Designing a minibinder for the PP2A B56 epsilon subunit

A binder at this site has to cover exposed hydrocarbon and aromatic side chains while accommodating the acidic and basic groups among them. The largely helical surface belongs to the 56 kDa regulatory subunit, epsilon isoform, of serine/threonine-protein phosphatase 2A.

Target sequence: MDCANVPSSDQEELFIRKLRQCCVAFDFMDPVADLKGKEIKRATLNELVDHITTGRGVLTEPVYPEIIKMISANLFRTLPPSENPDFDPEEDDPTLEASWPHLQLVYEFFLRFLESSDFQPTIGKKVIDQKFVLQVLDLFDSEDPRERDYLKTVLHRIYGKFLGLRE

Starting binder: GVRELSVKEAFVFLLGLGMNYGEEMDDGTLDELAEIFPELFDVLMSDDAARRRRVARRAQRRLLRIQRILEARRRRRLRRQQ

Here is the predicted structure of the unmutated complex.
């Protein structure tokens, strides 16, 4: 909302500032640590999702590397190895991602970025490179089925943006 | 010889062709890529290592052929423009 009410150059600066603020990670393994910071980040991520969803002309060239940096800072992490070789998905509960309250919003933002009619593939291909795509693919090792569902959609949207030119 | 790609690397190769050649592809090429994508997708999280390897090898052969065709078309187009 606030981004829509400022001049275009000030909107870009505010957008980048919020993206940079959302690169800070919080420890959800401690459920009482940094509660205010966790809520501020959740609220800021919601604002970013709303801005990219409802805004027009908001995907200017300088925001692309900041968007990719924010997505990368939140998603690209070391996944714990599976230590249960007898895991049975029909009988056992999956290991859920503790930081899901933030990660879900980052995935929503990522999808809105890829889906945006303002997305310019010529600029996007400079920041969505082969290394970035491989890092996204490595996240399919996640044991959280909610994350894997988001990753499937992300991969289809990347395909659609660069190969889905037929309608 | 050409190094054998994993399923993930074949995905990267497929998407890279889209990024580099997407607007230069004819419908036949786009149709073939649209067949390869779900095949790789179906094995991405598979525990069957032999199936993953077979699917990745098949995809790689098709993608290399497509790449060579696209490179040749681009070279011919550029010569006509000069």
């Amino acid at each position: 909302m606030d981004c829509a009410n400022v001049p275009s150059s000030d909107q870009e600066e505010l957008f980048i500032r919020k993206l940079r603020q959302c690169c800070v990670a919080f420890d959800f393994m401690d459920p009482v640590a940094d509660l205010k910071g966790k809520e501020i980040k959740r609220a800021t991520l919601n604002e970013l999702v709303d801005h990219i969803t409802t805004g027009r002309g908001v995907l200017t060239e300088p925001v692309y590397p900041e968007i990719i940096k924010m997505i990368s800072a939140n998603l690209f992490r070391t996944l714990p190895p599976s230590e249960n070789p007898d895991f049975d998905p029909e009988e056992d509960d999956p290991t859920l991602e503790a930081s899901w309250p933030h990660l879900q919003l980052v995935y929503e933002f990522f999808l809105r970025f890829l889906e945006s009619s303002d997305f310019q593939p010529t600029i996007g291909k400079k920041v969505i490179d082969q290394k970035f795509v491989l890092q996204v693919l490595d996240l399919f090792d996640s044991e959280d089925p909610r994350e894997r569902d988001y990753l499937k959609t992300v991969l289809h949207r990347i395909y659609g943006k660069f190969l889905g030119l037929r309608e | 010889g050409v190094r054998e790609l994993s399923v993930k690397e074949a995905f990267v190769f497929l998407l890279g062709l889209g990024m580099n050649y997407g607007e230069e592809m004819d419908d036949g090429t786009l149709d073939e890529l649209a067949e390869i994508f779900p095949e790789l997708f179906d094995v991405l999280m598979s525990d069957d290592a032999a199936r993953r390897r077979r699917v990745a090898r098949r995809a790689q052969r098709r993608l290399l052929r497509i790449q060579r065709i696209l490179e040749a078309r681009r070279r011919r187009r550029l010569r006509r423009q000069q």

The binder has 82 residues and contacts the site mainly through its first two helices; every residue numbered above 100 is the target's. All structures and effects on binding are computed estimates, plausible but unmeasured. Each variant is made from and compared with the parent, the best design so far.

1. The K8R+L15I variant is predicted to bind the target better. In helix 1, Arg8 keeps lysine's salt bridges to Asp138 and Asp141 and adds a hydrogen bond to the Leu137 backbone. Ile15 retains leucine's packing against Ile158 and Tyr159 and also reaches Val133. Either mutation could be responsible, and both are carried forward.

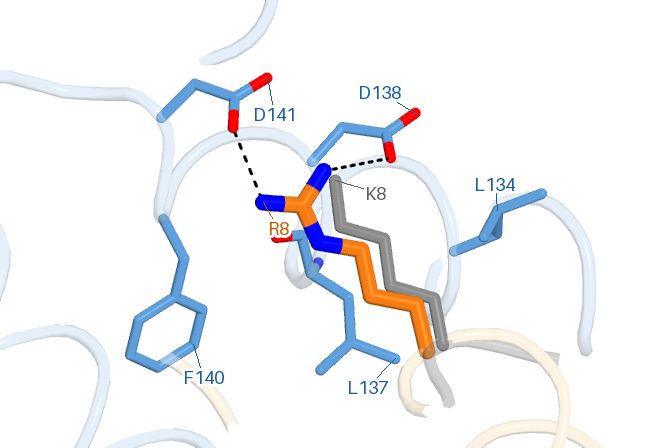
K8R near target Leu137, Asp138 and Asp141, with the old side chain gray, the new one orange and target residues blue. In every panel, a dashed line is a polar contact in that particular model; a bond that most other predictions lack is treated as absent in the text.

2. For R8K+F41Q, the predicted effect on binding is unfavorable. Lysine gives up the backbone hydrogen bond. In helix 2, Phe41 lies against Lys152, Leu155 and His156, whereas glutamine only grazes the first two. Both losses may contribute.

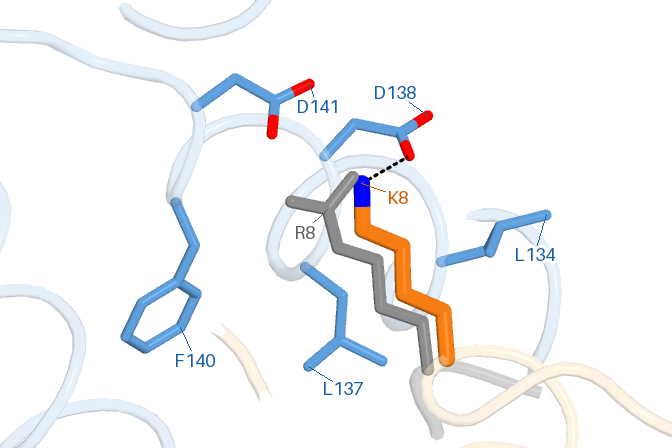
R8K beside target Leu137, Asp138 and Asp141.

3. R8Y+G16N brings a large computed loss in complex formation. Tyrosine removes Arg8's charge, and asparagine adds a side chain where Gly16 of helix 1 just brushes Gln130. The variant cannot be placed reliably on the target, so contacts cannot show which mutation matters.

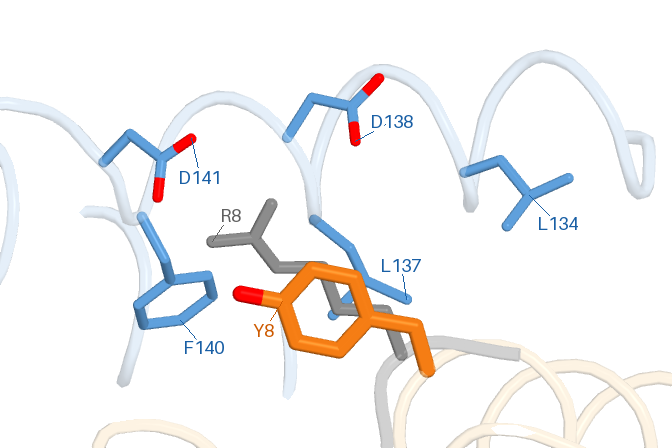
R8Y with target Leu137, Asp138 and Asp141.

4. M19E is expected to make a much worse binder. Met19, in helix 1, rests against Lys125, Ile128, Asp129 and Phe162; with glutamate, no dependable bound arrangement emerges. A carboxylate is probably costly to bury beside hydrophobic groups and an aspartate.

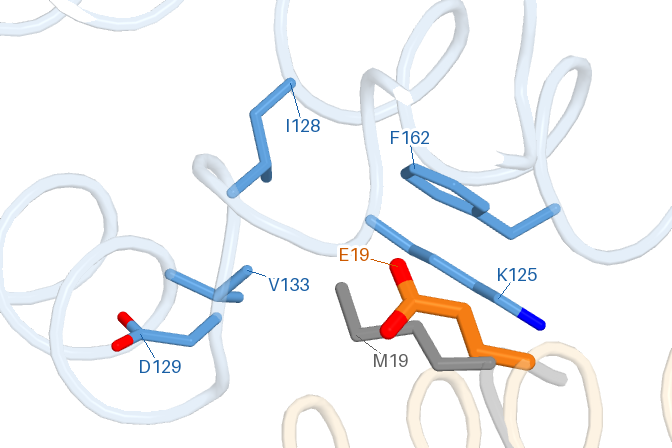
M19E overlaid on the parent's pose, near target Lys125, Ile128, Asp129 and Phe162.

5. The R8L+G22M variant is predicted to bind far less well. Leucine still touches Leu137 but cannot form arginine's salt bridges or side-chain hydrogen bond. Met22 finds no stable partner where glycine skims Phe162, and binder Phe11, Ile15 and Leu44 each lose some packing. The added hydrophobic groups apparently replace little of what is lost.

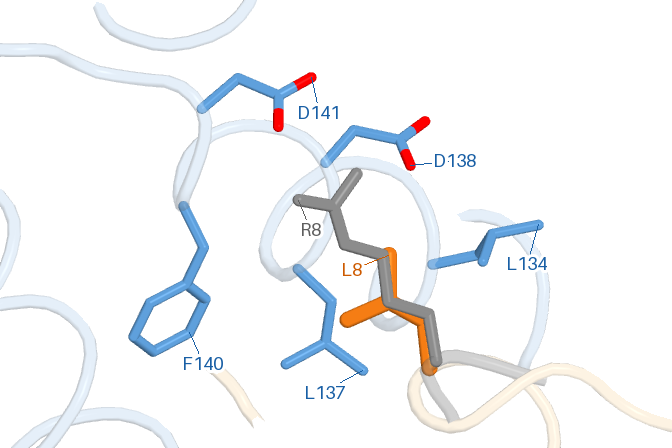
R8L near target Leu137, Asp138 and Asp141.

6. The modelled effect of F11W is strongly unfavorable for binding. Phe11, in helix 1, contacts Leu137 and Leu155, and tryptophan adds Val133 and Tyr159. However, binder Phe37 and Phe41 lose Leu155, and Ala34 loses its backbone hydrogen bond to Tyr159. The larger ring seems to gain its contacts at the expense of helix 2.

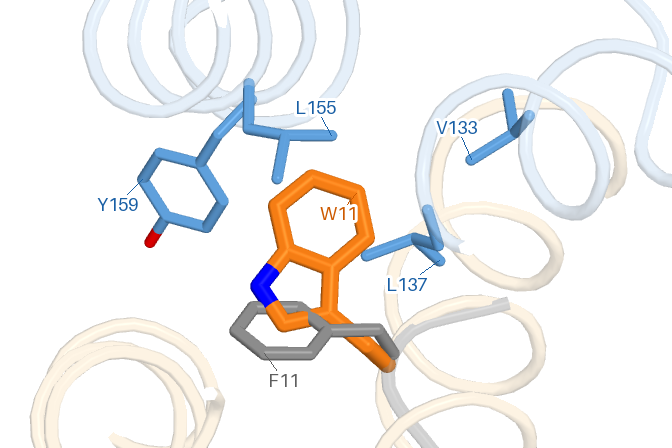
F11W among target Val133, Leu137, Leu155 and Tyr159.

7. With R8E+L33F, predicted complex formation suffers a large loss. Glu8 keeps only the Leu137 packing and brings negative charge toward Asp138 and Asp141, a likely penalty. Phe33 meets Leu163 more fully than leucine does, but binder Leu14 loses Tyr159 and Leu44 loses Leu137.

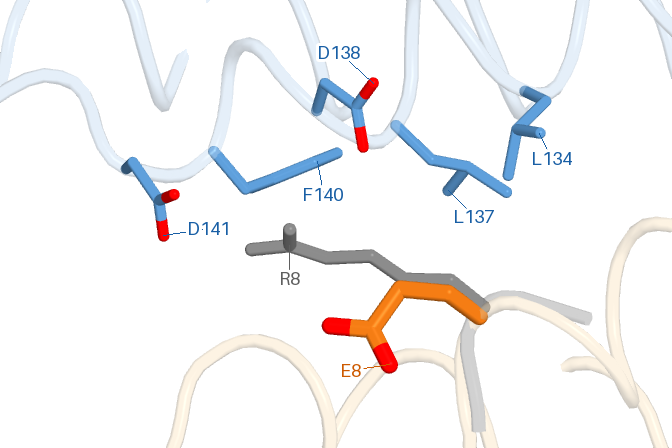
R8E beside target Leu137, Asp138 and Asp141.

8. V12A+M45E is expected to give a better binder. In helix 1, alanine keeps Leu134 but gives up valine's contacts with Gln130 and Val133, while nearby Glu9 gains Leu134. In the loop after helix 2, Met45 lies against Phe140, Arg148 and Lys152; glutamate keeps Phe140 and forms salt bridges with both basic residues. Charge pairing is an attractive explanation, although neither mutation is tested alone. Both enter the parent.

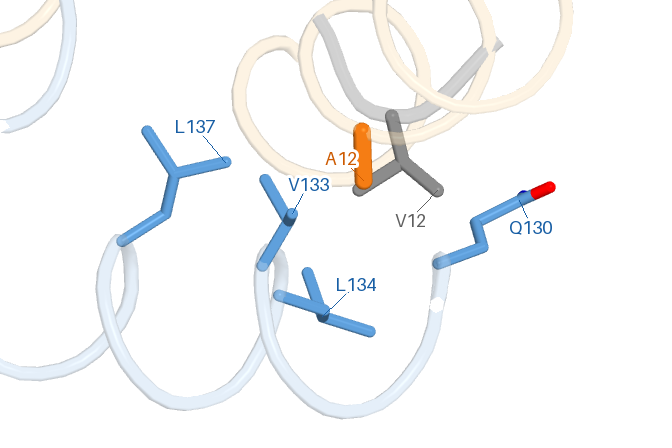
V12A near target Gln130, Val133 and Leu134.

9. The E9Q+A12I variant binds much worse in the prediction. Gln9 loses glutamate's contact with Leu134, while Ile12 extends beyond that residue to Gln130, Val133 and Leu137. Binder Ile15 meanwhile loses Val133 and Tyr159, suggesting that bulk at position 12 may displace the next helical turn.

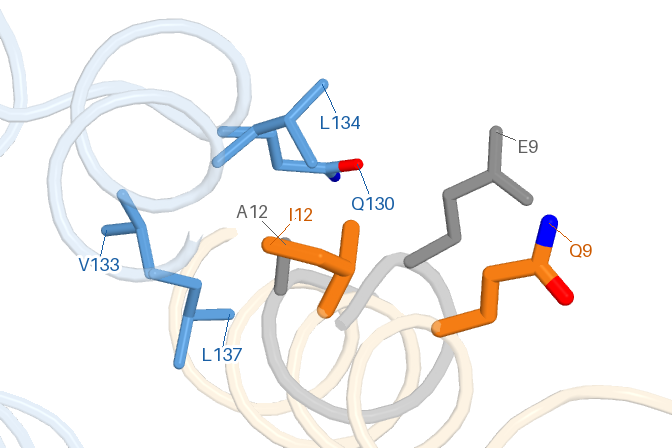
E9Q+A12I with target Gln130, Val133, Leu134 and Leu137.

10. For M19G+E45D, the computed effect on binding is highly unfavorable. The binder sits differently, and glycine exchanges methionine's packing against Ile128, Asp129 and Phe162 for a faint touch on Lys125. Asp45, shorter than glutamate, keeps the Lys152 salt bridge but loses Arg148 and Phe140 and lies near the like-charged Asp149. Either mutation could unsettle the interface.

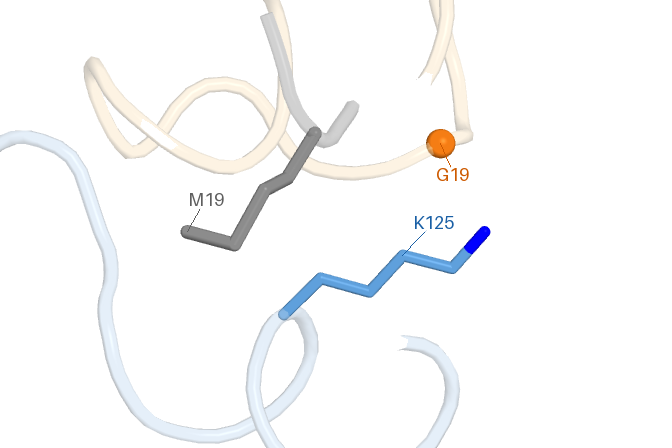
M19G near target Lys125, with the parent overlaid on the variant's pose.

11. E9H+I15T leads to a large predicted loss in complex formation. In the parent, Glu9 touches Leu134, and Ile15 contacts Val133, Ile158 and Tyr159. Threonine's hydroxyl may suit that hydrophobic patch poorly, but the variant's placement is too uncertain to tell.

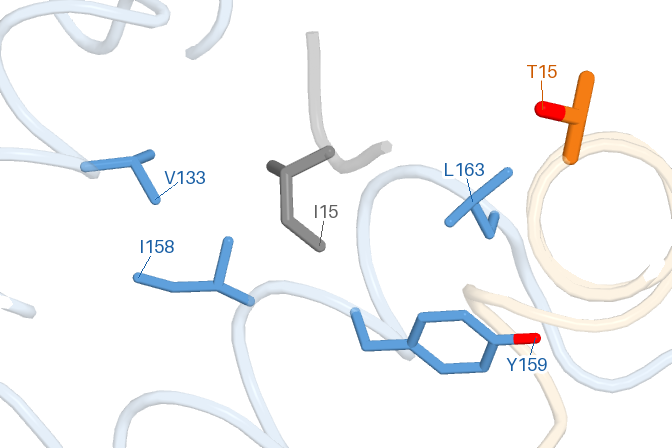
I15T overlaid on the parent's pose, near target Val133, Ile158 and Tyr159.

12. L30I+F41H is modelled as a worse binder. In helix 2, Ile30 preserves leucine's contact with Arg166. His41 stays against Lys152 and hydrogen bonds to its backbone, but lacks phenylalanine's contact with His156. Binder Asp27 gains a salt bridge to Arg166, while Glu45 approaches Asp149. Lost packing and charge repulsion may outweigh the new polar bonds.

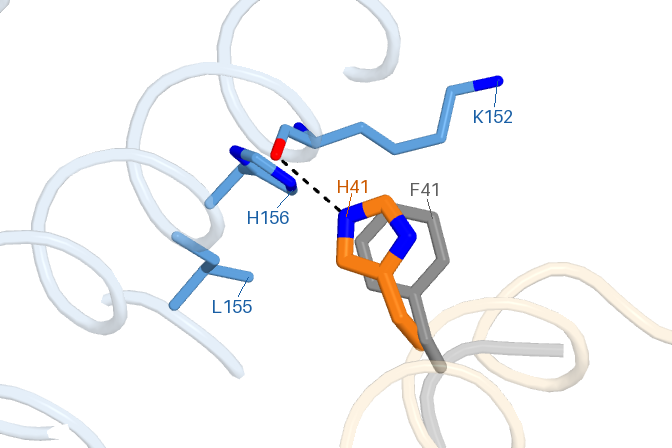
F41H beside target Lys152, Leu155 and His156.

13. The E9W+I15W variant is predicted to bind far more weakly. Large indole rings replace Glu9 beside Leu134 and Ile15 beside Val133, Ile158 and Tyr159. Crowding is plausible, though there is no trustworthy bound structure to confirm it.

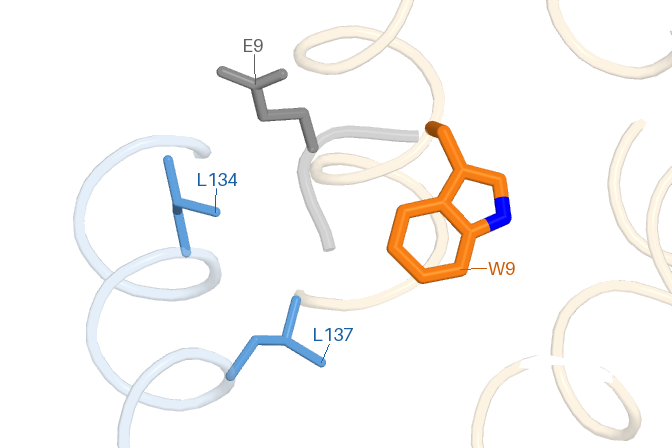
E9W overlaid on the parent's pose, near target Leu134 and Leu137.

14. The computed effect of R8Y alone is about neutral for binding. Tyrosine gives up arginine's salt bridges but lies along Leu137, Asp138, Phe140 and Asp141, hydrogen bonding to the backbone and side chain of Asp141. Positive charge therefore seems replaceable here, and variant 3's loss may reflect G16N or its different parent. The parent keeps Arg8.

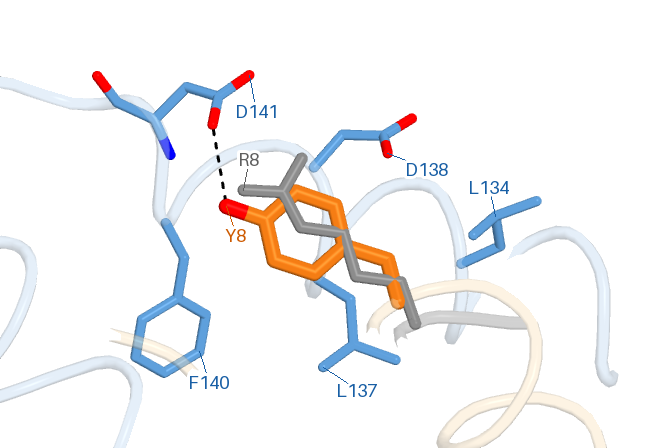
R8Y among target Leu137, Asp138, Phe140 and Asp141.

15. D31K+L44F produces a large loss in modelled complex formation. In helix 2, Lys31 loses aspartate's salt bridge to Arg166, while Phe44 contacts Leu137 and Phe140 as leucine does. The binder shifts, and Arg8 loses its hydrogen bond to the Leu137 backbone. Charge reversal, added bulk or both could be the cause.

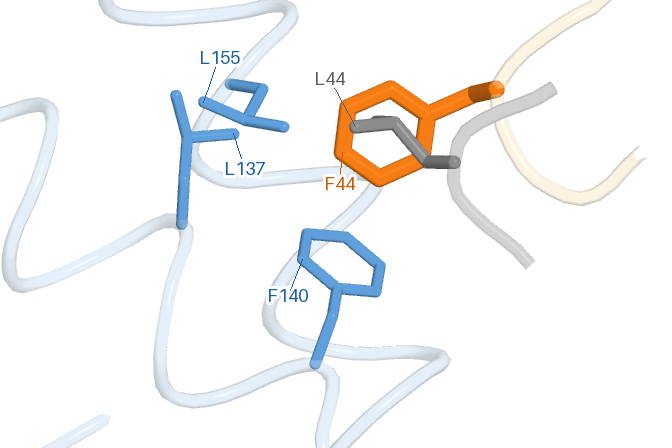
L44F near target Leu137, Phe140 and Leu155.

16. F37D is expected to yield a much poorer binder. Phe37, in helix 2, lies against His156 and Tyr159. Aspartate keeps only Tyr159, and binder Phe11 loses Leu155. A small charged group is probably a poor cover for this aromatic surface.

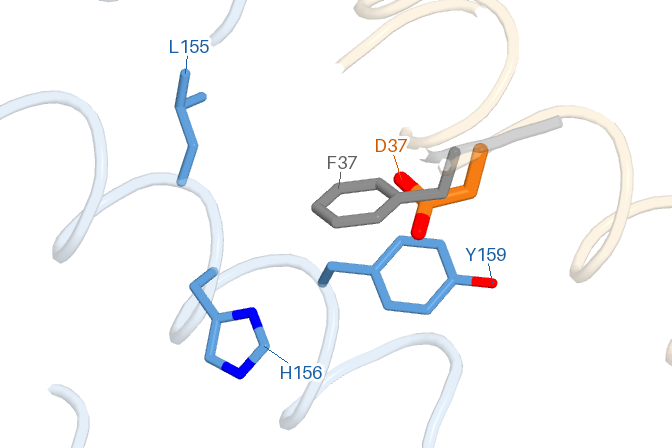
F37D beside target Leu155, His156 and Tyr159.

17. The M19I variant is predicted to bind better. Isoleucine keeps methionine's contacts with Ile128, Asp129 and Phe162 and adds Lys125, which Met19 no longer reaches in this parent. A less flexible hydrophobic side chain may fill the site more economically, consistent with the poor results for the glutamate and glycine variants. The mutation is kept.

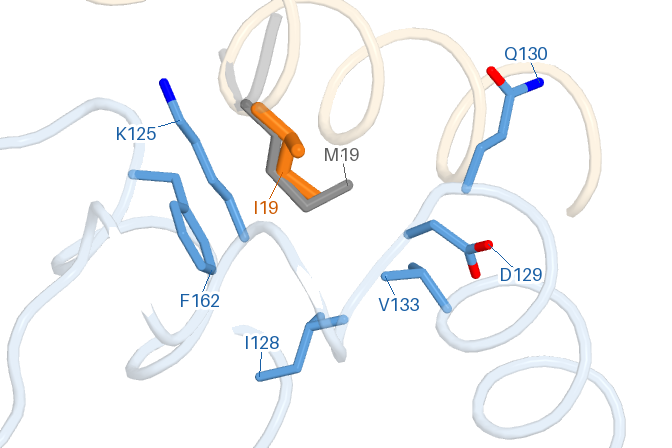
M19I among target Lys125, Ile128, Asp129 and Phe162.

The best design overall is variant 17, carrying K8R+V12A+L15I+M19I+M45E. Its interface is modelled with confidence, and its predicted binding is far better than the starting design's.

Final binder: GVRELSVREAFAFLIGLGINYGEEMDDGTLDELAEIFPELFDVLESDDAARRRRVARRAQRRLLRIQRILEARRRRRLRRQQ

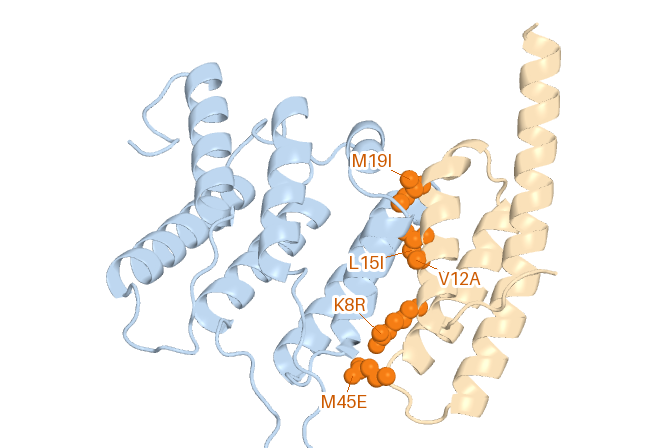
The final complex, with the target pale blue, the binder pale orange and side chains that differ from the start as orange spheres.

For this target, the predictions favor closely fitted hydrophobic side chains along helix 1: Phe11 against Leu137 and Leu155, Ile15 against Val133 and Tyr159, and Ile19 against Ile128 and Phe162, probably with a small residue at position 12. On helix 2, they favor phenylalanines at positions 37 and 41, around His156.

Around this core, the predictions favor complementary polar groups: arginine or a hydrogen-bonding tyrosine at position 8 near Asp138 and Asp141, Asp31 opposite Arg166, and Glu45 reaching Arg148 and Lys152. They argue most directly against acidic residues at positions 19 and 37 and tryptophan at 11. Paired mutations also suggest avoiding leucine or glutamate at 8, polar or oversized residues at 15, polar replacements at 41, and positive charge at 31.